The target was an HNH nuclease domain-containing protein from Bacteroides, or possibly a single domain of it. The site comprised its N-terminal helix and a neighbouring patch of strands, loops and short helices.

Target sequence: MQVIELLYEHNKMIAMEEIWKDIEGSNGRYKISNIGRVMSKGVDARGHNRKEKILKPKNDGWGYLHVGIRMNGKTVNRKIHVLVADAFIGKRLKGMQIDHINGNKKDNCVNNLRIVTRYENYKNEVTYKRHPCKERGVIKMDLSGNVLCEYSSINEAARLNNSSTGNIWATCNGMYKTYHGFKWAFK

The starting design was a helical minibinder of 69 residues: QSMMELLEEAARRGESPAFDRFVEDLKAKGPGYSNREIARALRQFLFDNPDISIMDRLILNQLIVMAAQ

Predicted structure:
């Protein structure tokens, strides 16, 4: 079976729905999704099932989201965008970094991530500051499909609707039919 | 299967005229590209073409990681 054929089949699911994969080294305790959510579950040391819980990410002061996870008896902070890329793109070699394509470091959906070198990442930061990338617009519609509002970005839509950027993105990509009683589409 | 063959297959299954041209340009320059050079060219392509489909983006990111192996 051809390598591209295998990747295509696996990626179809990633493009259509939220997919969960084990976080490497967590012994089945933690999972990462293609839209950047981290779940705690698994079995404790006595064989009892832990409660399923979606972890609330924290900002590291540079705009990157992270979670604390228990690994090898320690709590370690893990960057969410790295967890997503490692699980759904692949483990990168040393010296490679993960860049946010639209410049929004809170948008950790796998389709907003790319593999870069440290030098390329530095160049992107400089270029972004001088010539910021245009964000993709979003349309809010009623259930009949009538356009109610247009937004210049997912972040604007989420802010003005007190809503999740990830859920609006998922609805625009067809993962959800509706969100908060509305249909959502990219412009 | 060579990295170039993987790129050709990805172009055939994808929906990006820009990527089709990118692959043809690489072929025209001959077989001298190493996997590292191909990975660098792919990273530059993704940077220059933010509008490609989700499927094409995922495939190309995965090929970049594979080429670096």
């Amino acid at each position: 079976m051809q390598v591209i054929e295998l990747l295509y089949e696996h990626n179809k699911m990633i493009a259509m729905e939220e997919i969960w994969k084990d976080i490497e080294g967590s012994n089945g305790r933690y999972k990462i999704s293609n839209i950047g959510r981290v779940m705690s579950k698994g079995v404790d040391a006595r064989g009892h099932n832990r409660k399923e819980k979606i972890l609330k990410p924290k900002n590291d002061g540079w705009g990157y989201l992270h979670v604390g996870i228990r690994m090898n008896g320690k709590t370690v902070n893990r960057k969410i965008h790295v967890l997503v890329a490692d699980a759904f793109i692949g483990k990168r070699l040393k010296g490679m970094q993960i860049d946010h394509i639209n410049g929004n470091k809170k948008d950790n959906c796998v389709n907003n991530l790319r593999i870069v070198t440290r030098y390329e990442n530095y160049k992107n930061e400089v270029t972004y500051k001088r010539h910021p990338c245009k964000e993709r617009g979003v349309i809010k519609m009623d259930l009949s499909g009538n356009v109610l509002c247009e937004y210049s970005s997912i972040n604007e839509a989420a802010r003005l609707n007190n809503s999740s950027t990830g859920n609006i993105w998922a609805t625009c990509n067809g993962m959800y039919k509706t969100y908060h009683g509305f249909k959502w589409a990219f412009k | 299967q060579s990295m170039m063959e993987l790129l050709e297959e990805a172009a055939r299954r994808g929906e990006s005229p820009a990527f089709d041209r990118f692959v043809e340009d690489l072929k025209a320059k001959g077989p001298g590209y190493s996997n590292r050079e191909i990975a660098r060219a792919l990273r530059q392509f993704l940077f220059d073409n933010p509008d490609i489909s989700i499927m094409d983006r995922l495939i190309l990111n995965q090929l970049i990681v594979m080429a670096a192996q």

All structures were computer models, and all binding outcomes were predicted from them rather than measured. Each mutant was made from, and compared with, the best design so far, termed the reference.

## Mutant 1

Q1Y+R43W+M55S likely made a poorer binder than the starting design. Binder M55 had lain against target Y8, N11 and K12, which the short serine hardly reached. W43 packed against target V116, E120 and N124, while the salt bridge to E120 passed from binder R43 to R40. Y1 met target M1, but binder L6, Q62 and L63 lost contacts with the N-terminal helix. Thinner packing there may explain the result, although no mutation was isolated.

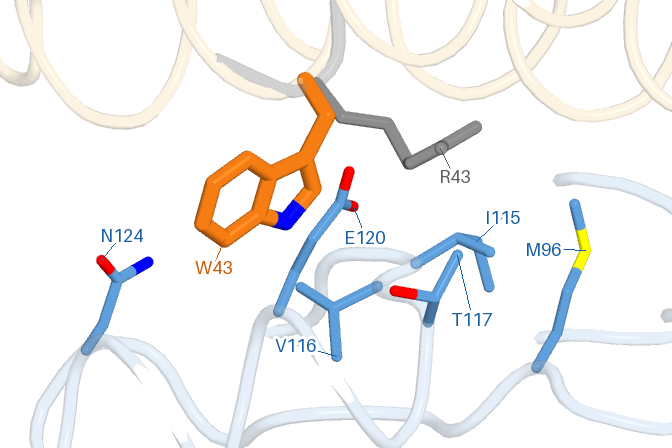
R43W near target V116, E120 and N124, with the old side chain gray, the new one orange and target residues blue. Only one of the repeated predictions is pictured each time, with dashes for its possible hydrogen bonds; the text follows the consensus of the predictions, so the two can differ.

## Mutant 2

I59W+Q62Y+V65Q appeared to impair predicted binding severely. In the reference, I59 covered target L7 and Y8, Q62 hydrogen-bonded to target N11 and the F88 backbone, and V65 rested on target G90 and I115. The mutant could not be placed reliably, so crowding of this face by larger side chains remained only a plausible explanation.

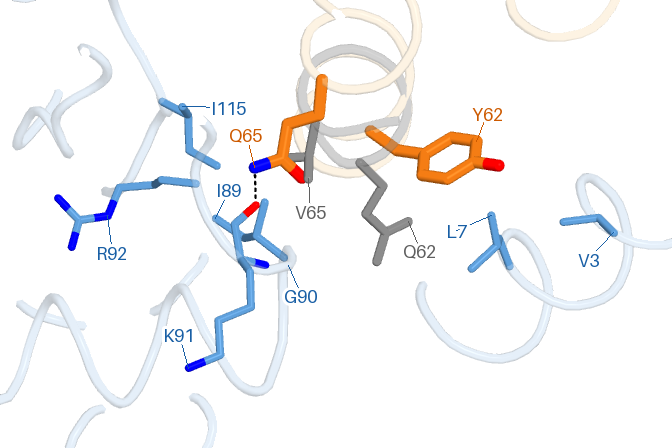
V65Q and Q62Y with target L7, I89, G90 and I115.

## Mutant 3

The M55R variant was expected to bind more weakly than the reference. Arginine kept the contact with target Y8 but lost those with N11 and K12. As serine had also given up this packing, the patch probably suited a long, uncharged side chain.

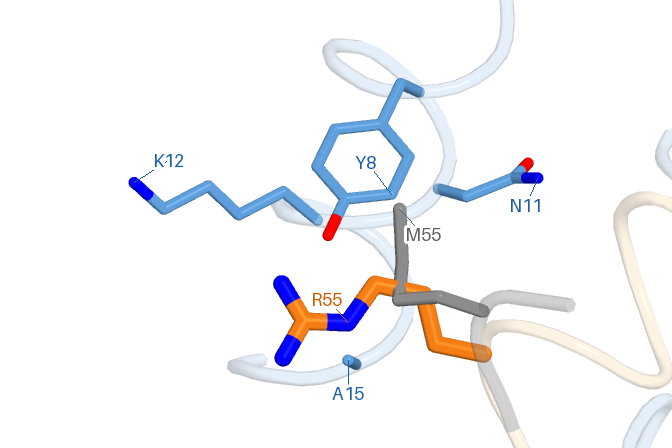
M55R beside target Y8, N11, K12 and A15.

## Mutant 4

What I59V produced in the models was tighter binding, and this mutant became the reference. Valine, one carbon smaller and still branched, lay against target L7 and Y8 just as isoleucine had. It may have fitted more comfortably between binder helix 4 and the target, but the contacts did not reveal why.

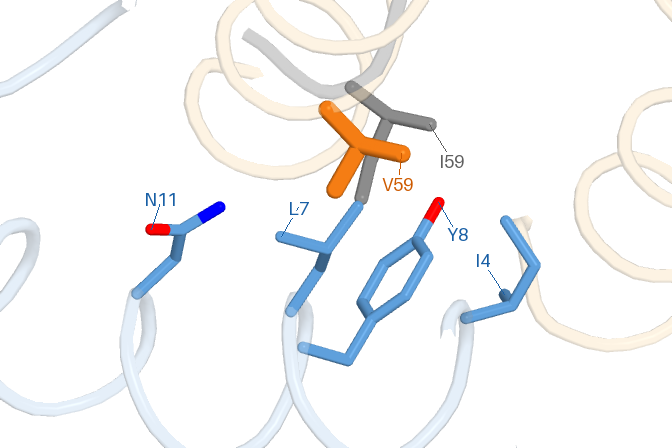
I59V facing target I4, L7, Y8 and N11.

## Mutant 5

N61V likely gave a far poorer binder than the reference. The asparagine, in the middle of helix 4, had touched target I89 and hydrogen-bonded to the backbone of target L113. No trustworthy arrangement emerged for the mutant. Valine's side chain cannot form such a bond, which suggested that a polar anchor mattered here.

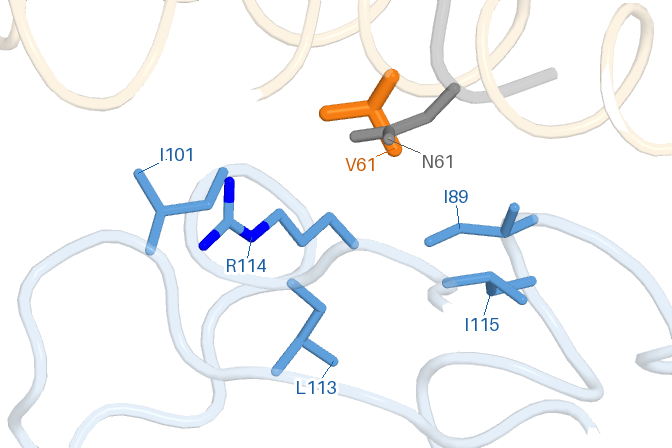
N61V among target I89, L113, R114 and I115.

## Mutant 6

R43A+Q44R+F47Y appeared to improve modelled binding, and all three mutations were carried forward. On helix 3, A43 gave up the salt bridge to target E120, and R44 took it over from a previously idle position. Y47 kept its ring against target R114 and exchanged packing on N124 for hydrogen bonds to target T127, made possible by its hydroxyl. Binder N61 also gained packing and a backbone hydrogen bond at target I115, and binder A68 reached target M96. The benefit could not be assigned to any one mutation.

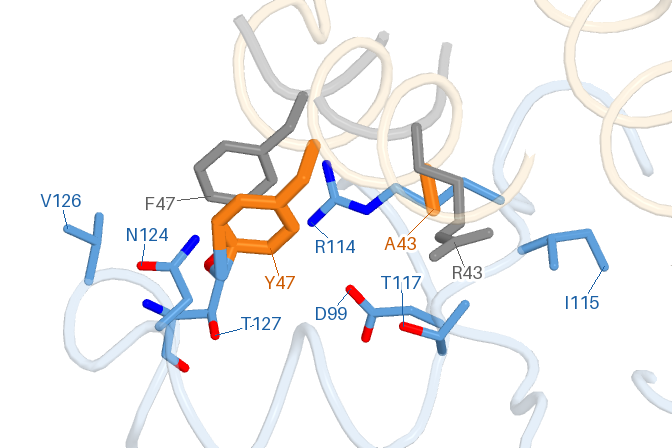
F47Y and R43A with target R114, T117, N124 and T127.

## Mutant 7

The A68Q variant was predicted to bind on par with the reference and was not retained. Near the end of helix 4, alanine had contacted target M96, whereas glutamine lay against target L93 and hydrogen-bonded to its backbone. Binder V65 gained packing while R44 and N61 lost some, so the changes may have cancelled out.

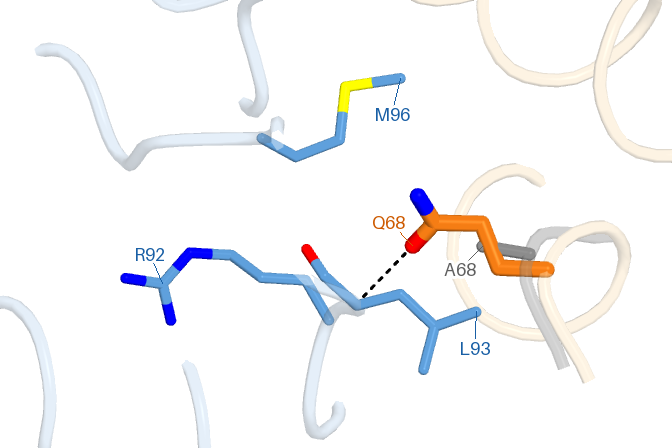
A68Q near target R92, L93 and M96, with the old binder superimposed on the new pose.

## Mutant 8

What R36P+L58A+N61H yielded was essentially unaltered predicted binding, so the reference stood. H61 preserved the packing on target I89, R114 and I115 and the hydrogen bond to the I115 backbone, though not that to L113. Its capacity to bond may explain why histidine was tolerated where valine was not. A58 still touched target N11 but no longer I14, and P36 merely grazed target L93.

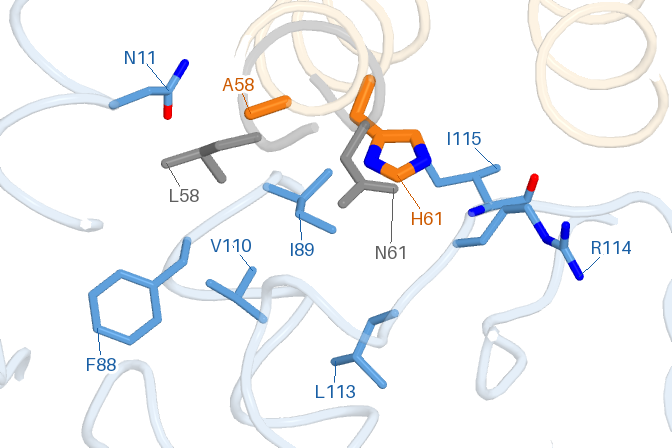
N61H and L58A with target N11, I89, L113 and I115.

## Mutant 9

I54V likely left the binder level with the reference and was not adopted at this step. At the start of helix 4, either side chain rested on target N111, suggesting that the extra carbon added little. Binder Y47 lost a hydrogen bond to target T127 without evident cost.

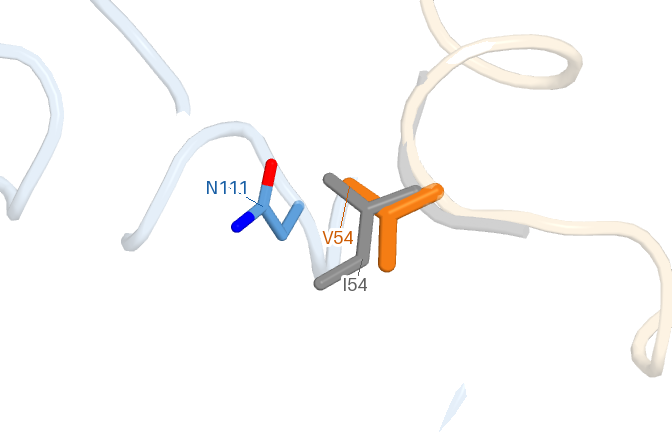
I54V next to target N111.

## Mutant 10

E9D+I54V+D56E appeared to have no real effect on computed binding and was set aside. On helix 1, D9 kept the contact with target I4 and added packing and a backbone hydrogen bond at target M1. The longer E56 lost the hydrogen bond that aspartate had made to target Y8, while V54 stayed on target N111. Gains and losses plausibly balanced.

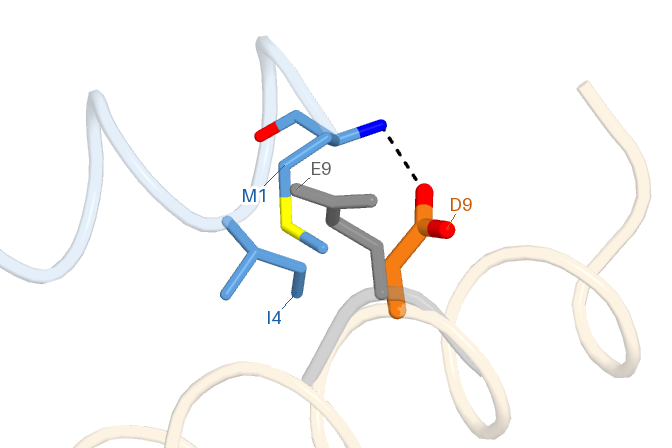
E9D beside target M1 and I4.

## Mutant 11

The L6W+G14Y+R44Y variant was expected to bind much more weakly than the reference. Y44 still lay against target E120 but lacked the charge for a salt bridge. On helix 1, the bulky W6 retained target V3 and lost I4, while Y14, in a loop, found no stable partner. Either loss, or strain from replacing a loop glycine, could have contributed.

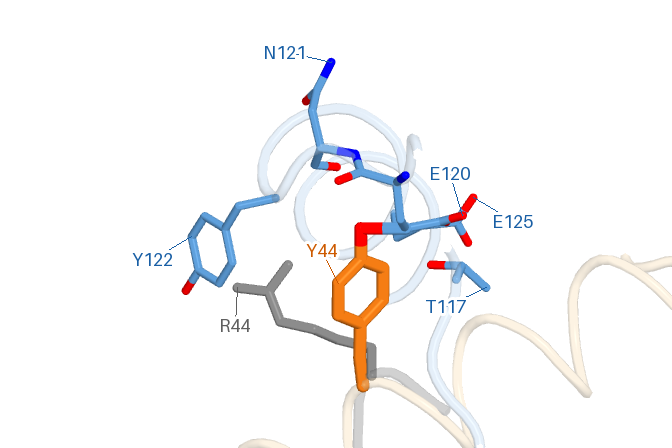
R44Y near target T117, E120 and N121, with the old binder superimposed on the new pose.

## Mutant 12

What L63K+I64V+Q69E produced was far weaker predicted binding. Binder L63 and I64 had made hydrophobic contacts with target I4 and I115, respectively, while the terminal Q69 only brushed target K91 and L93. The mutant's placement was too uncertain to interpret. A charge beside target I4 or a shorter reach toward I115 might have been responsible, but the mutations were not separated.

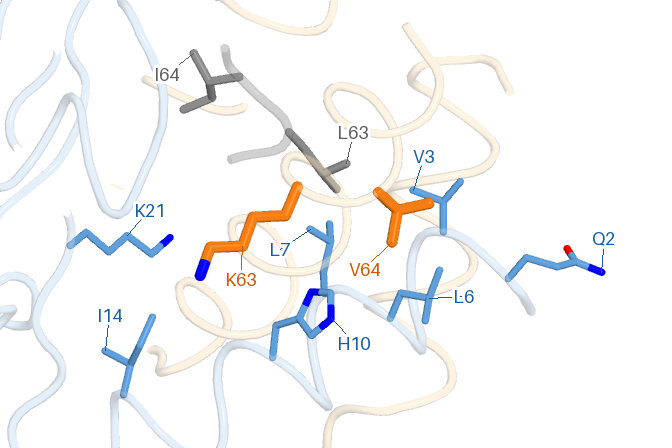
L63K and I64V, with the mutant superimposed on the earlier pose and target V3, L6, L7 and H10 drawn.

## Mutant 13

R36E+R44D+L63I likely made a poorer binder than the reference. D44 put a negative charge close to target E120, where arginine had formed a salt bridge. I63 maintained the contact with target I4, and position 36 had no steady partner before or after. Repulsion was therefore the most natural explanation, though not tested alone.

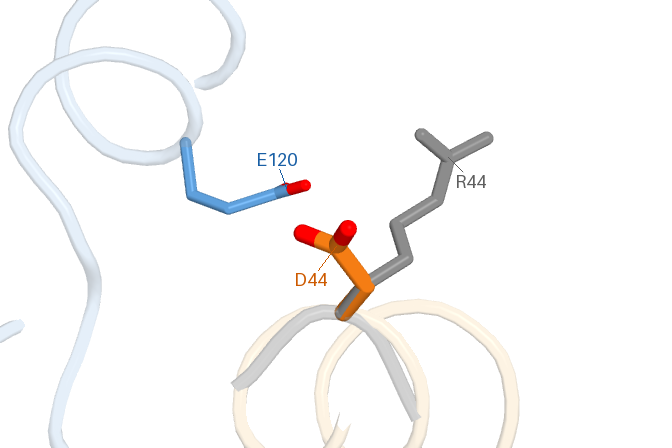
R44D and target E120, with the old binder superimposed on the new pose.

## Mutant 14

P50T+L58F+Q62Y appeared to impair modelled binding greatly. Binder L58 had fitted against target N11 and I14, Q62 had hydrogen-bonded to target N11 and the F88 backbone, and the loop residue P50 had been peripheral. No dependable complex was obtained. Both mutants containing Q62Y ended this way, hinting that a ring could not replace the amide, although each carried other mutations.

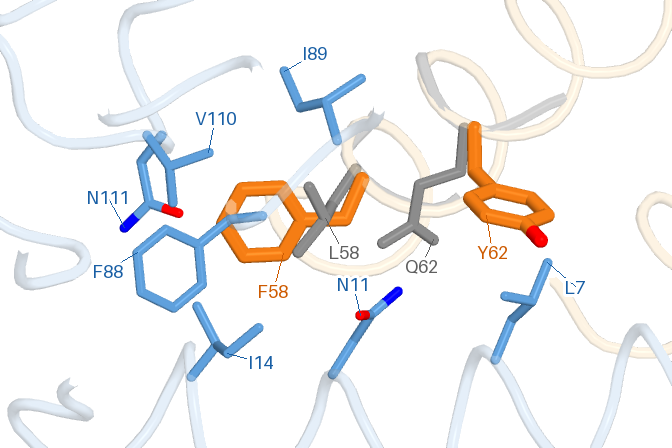
L58F and Q62Y near target N11, I14, F88 and I89, with the mutant superimposed on the earlier pose.

## Mutant 15

The S16T+D25R+I54V variant was predicted to bind more strongly than the reference and replaced it. The contacts did not explain this. Neither loop position 16 nor position 25 on helix 2 steadily touched the target before or after, and V54 simply kept the contact with target N111. Since I54V alone had been neutral, the other mutations may have acted indirectly, through the binder's fold or charge.

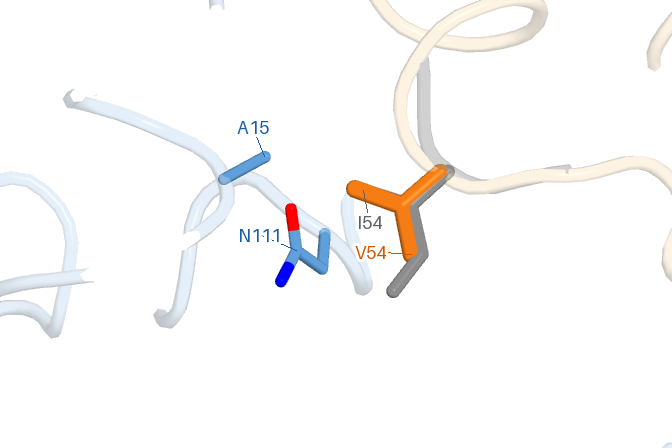
I54V with target A15 and N111, with the old binder superimposed on the new pose.

## The resulting design

The best design overall was mutant 15, which carried S16T+D25R+R43A+Q44R+F47Y+I54V+I59V and was predicted to bind far better than the starting design.

Final sequence: QSMMELLEEAARRGETPAFDRFVERLKAKGPGYSNREIARALARFLYDNPDISVMDRLVLNQLIVMAAQ

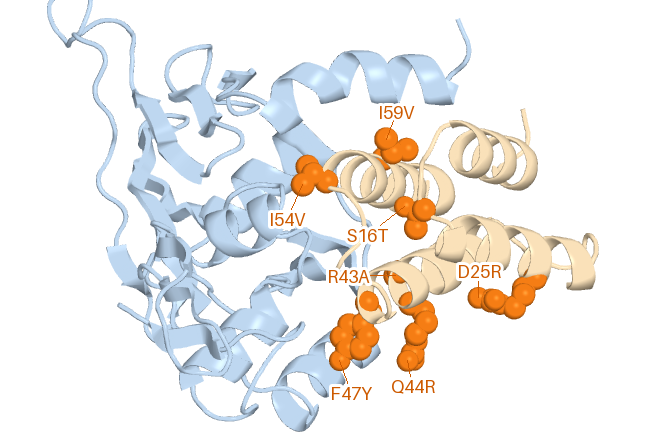
The final complex, with the target pale blue, the binder pale orange and side chains that differ from the start as orange spheres.

The predictions favored an interface carried by binder helix 4, with polar anchors set among hydrophobic side chains. Position 61 called for a hydrogen bond to the target strand at L113 to I115, supplied by asparagine or, in one combination, histidine. Position 62 fared best as glutamine, bonded to target N11 and F88. Around them, the models preferred methionine at 55 and the compact valine at 59, with nonpolar residues at 63 to 65 covering target I4, G90 and I115. Positions 54 and 68 tolerated the substitutions tried.

On the flanks, helix 1 covered target V3 and I4, and helix 3 did best with A43, R44 and Y47 together. The case for arginine at 44 was not purely electrostatic, or at least not clearly so, since the final model placed it near the like-charged target K123 without the salt bridge to E120. The predictions disfavored serine or arginine at 55 and valine at 61, as well as combinations that brought aromatic rings to 58, 59 or 62, lysine to 63, or aspartate or tyrosine to 44.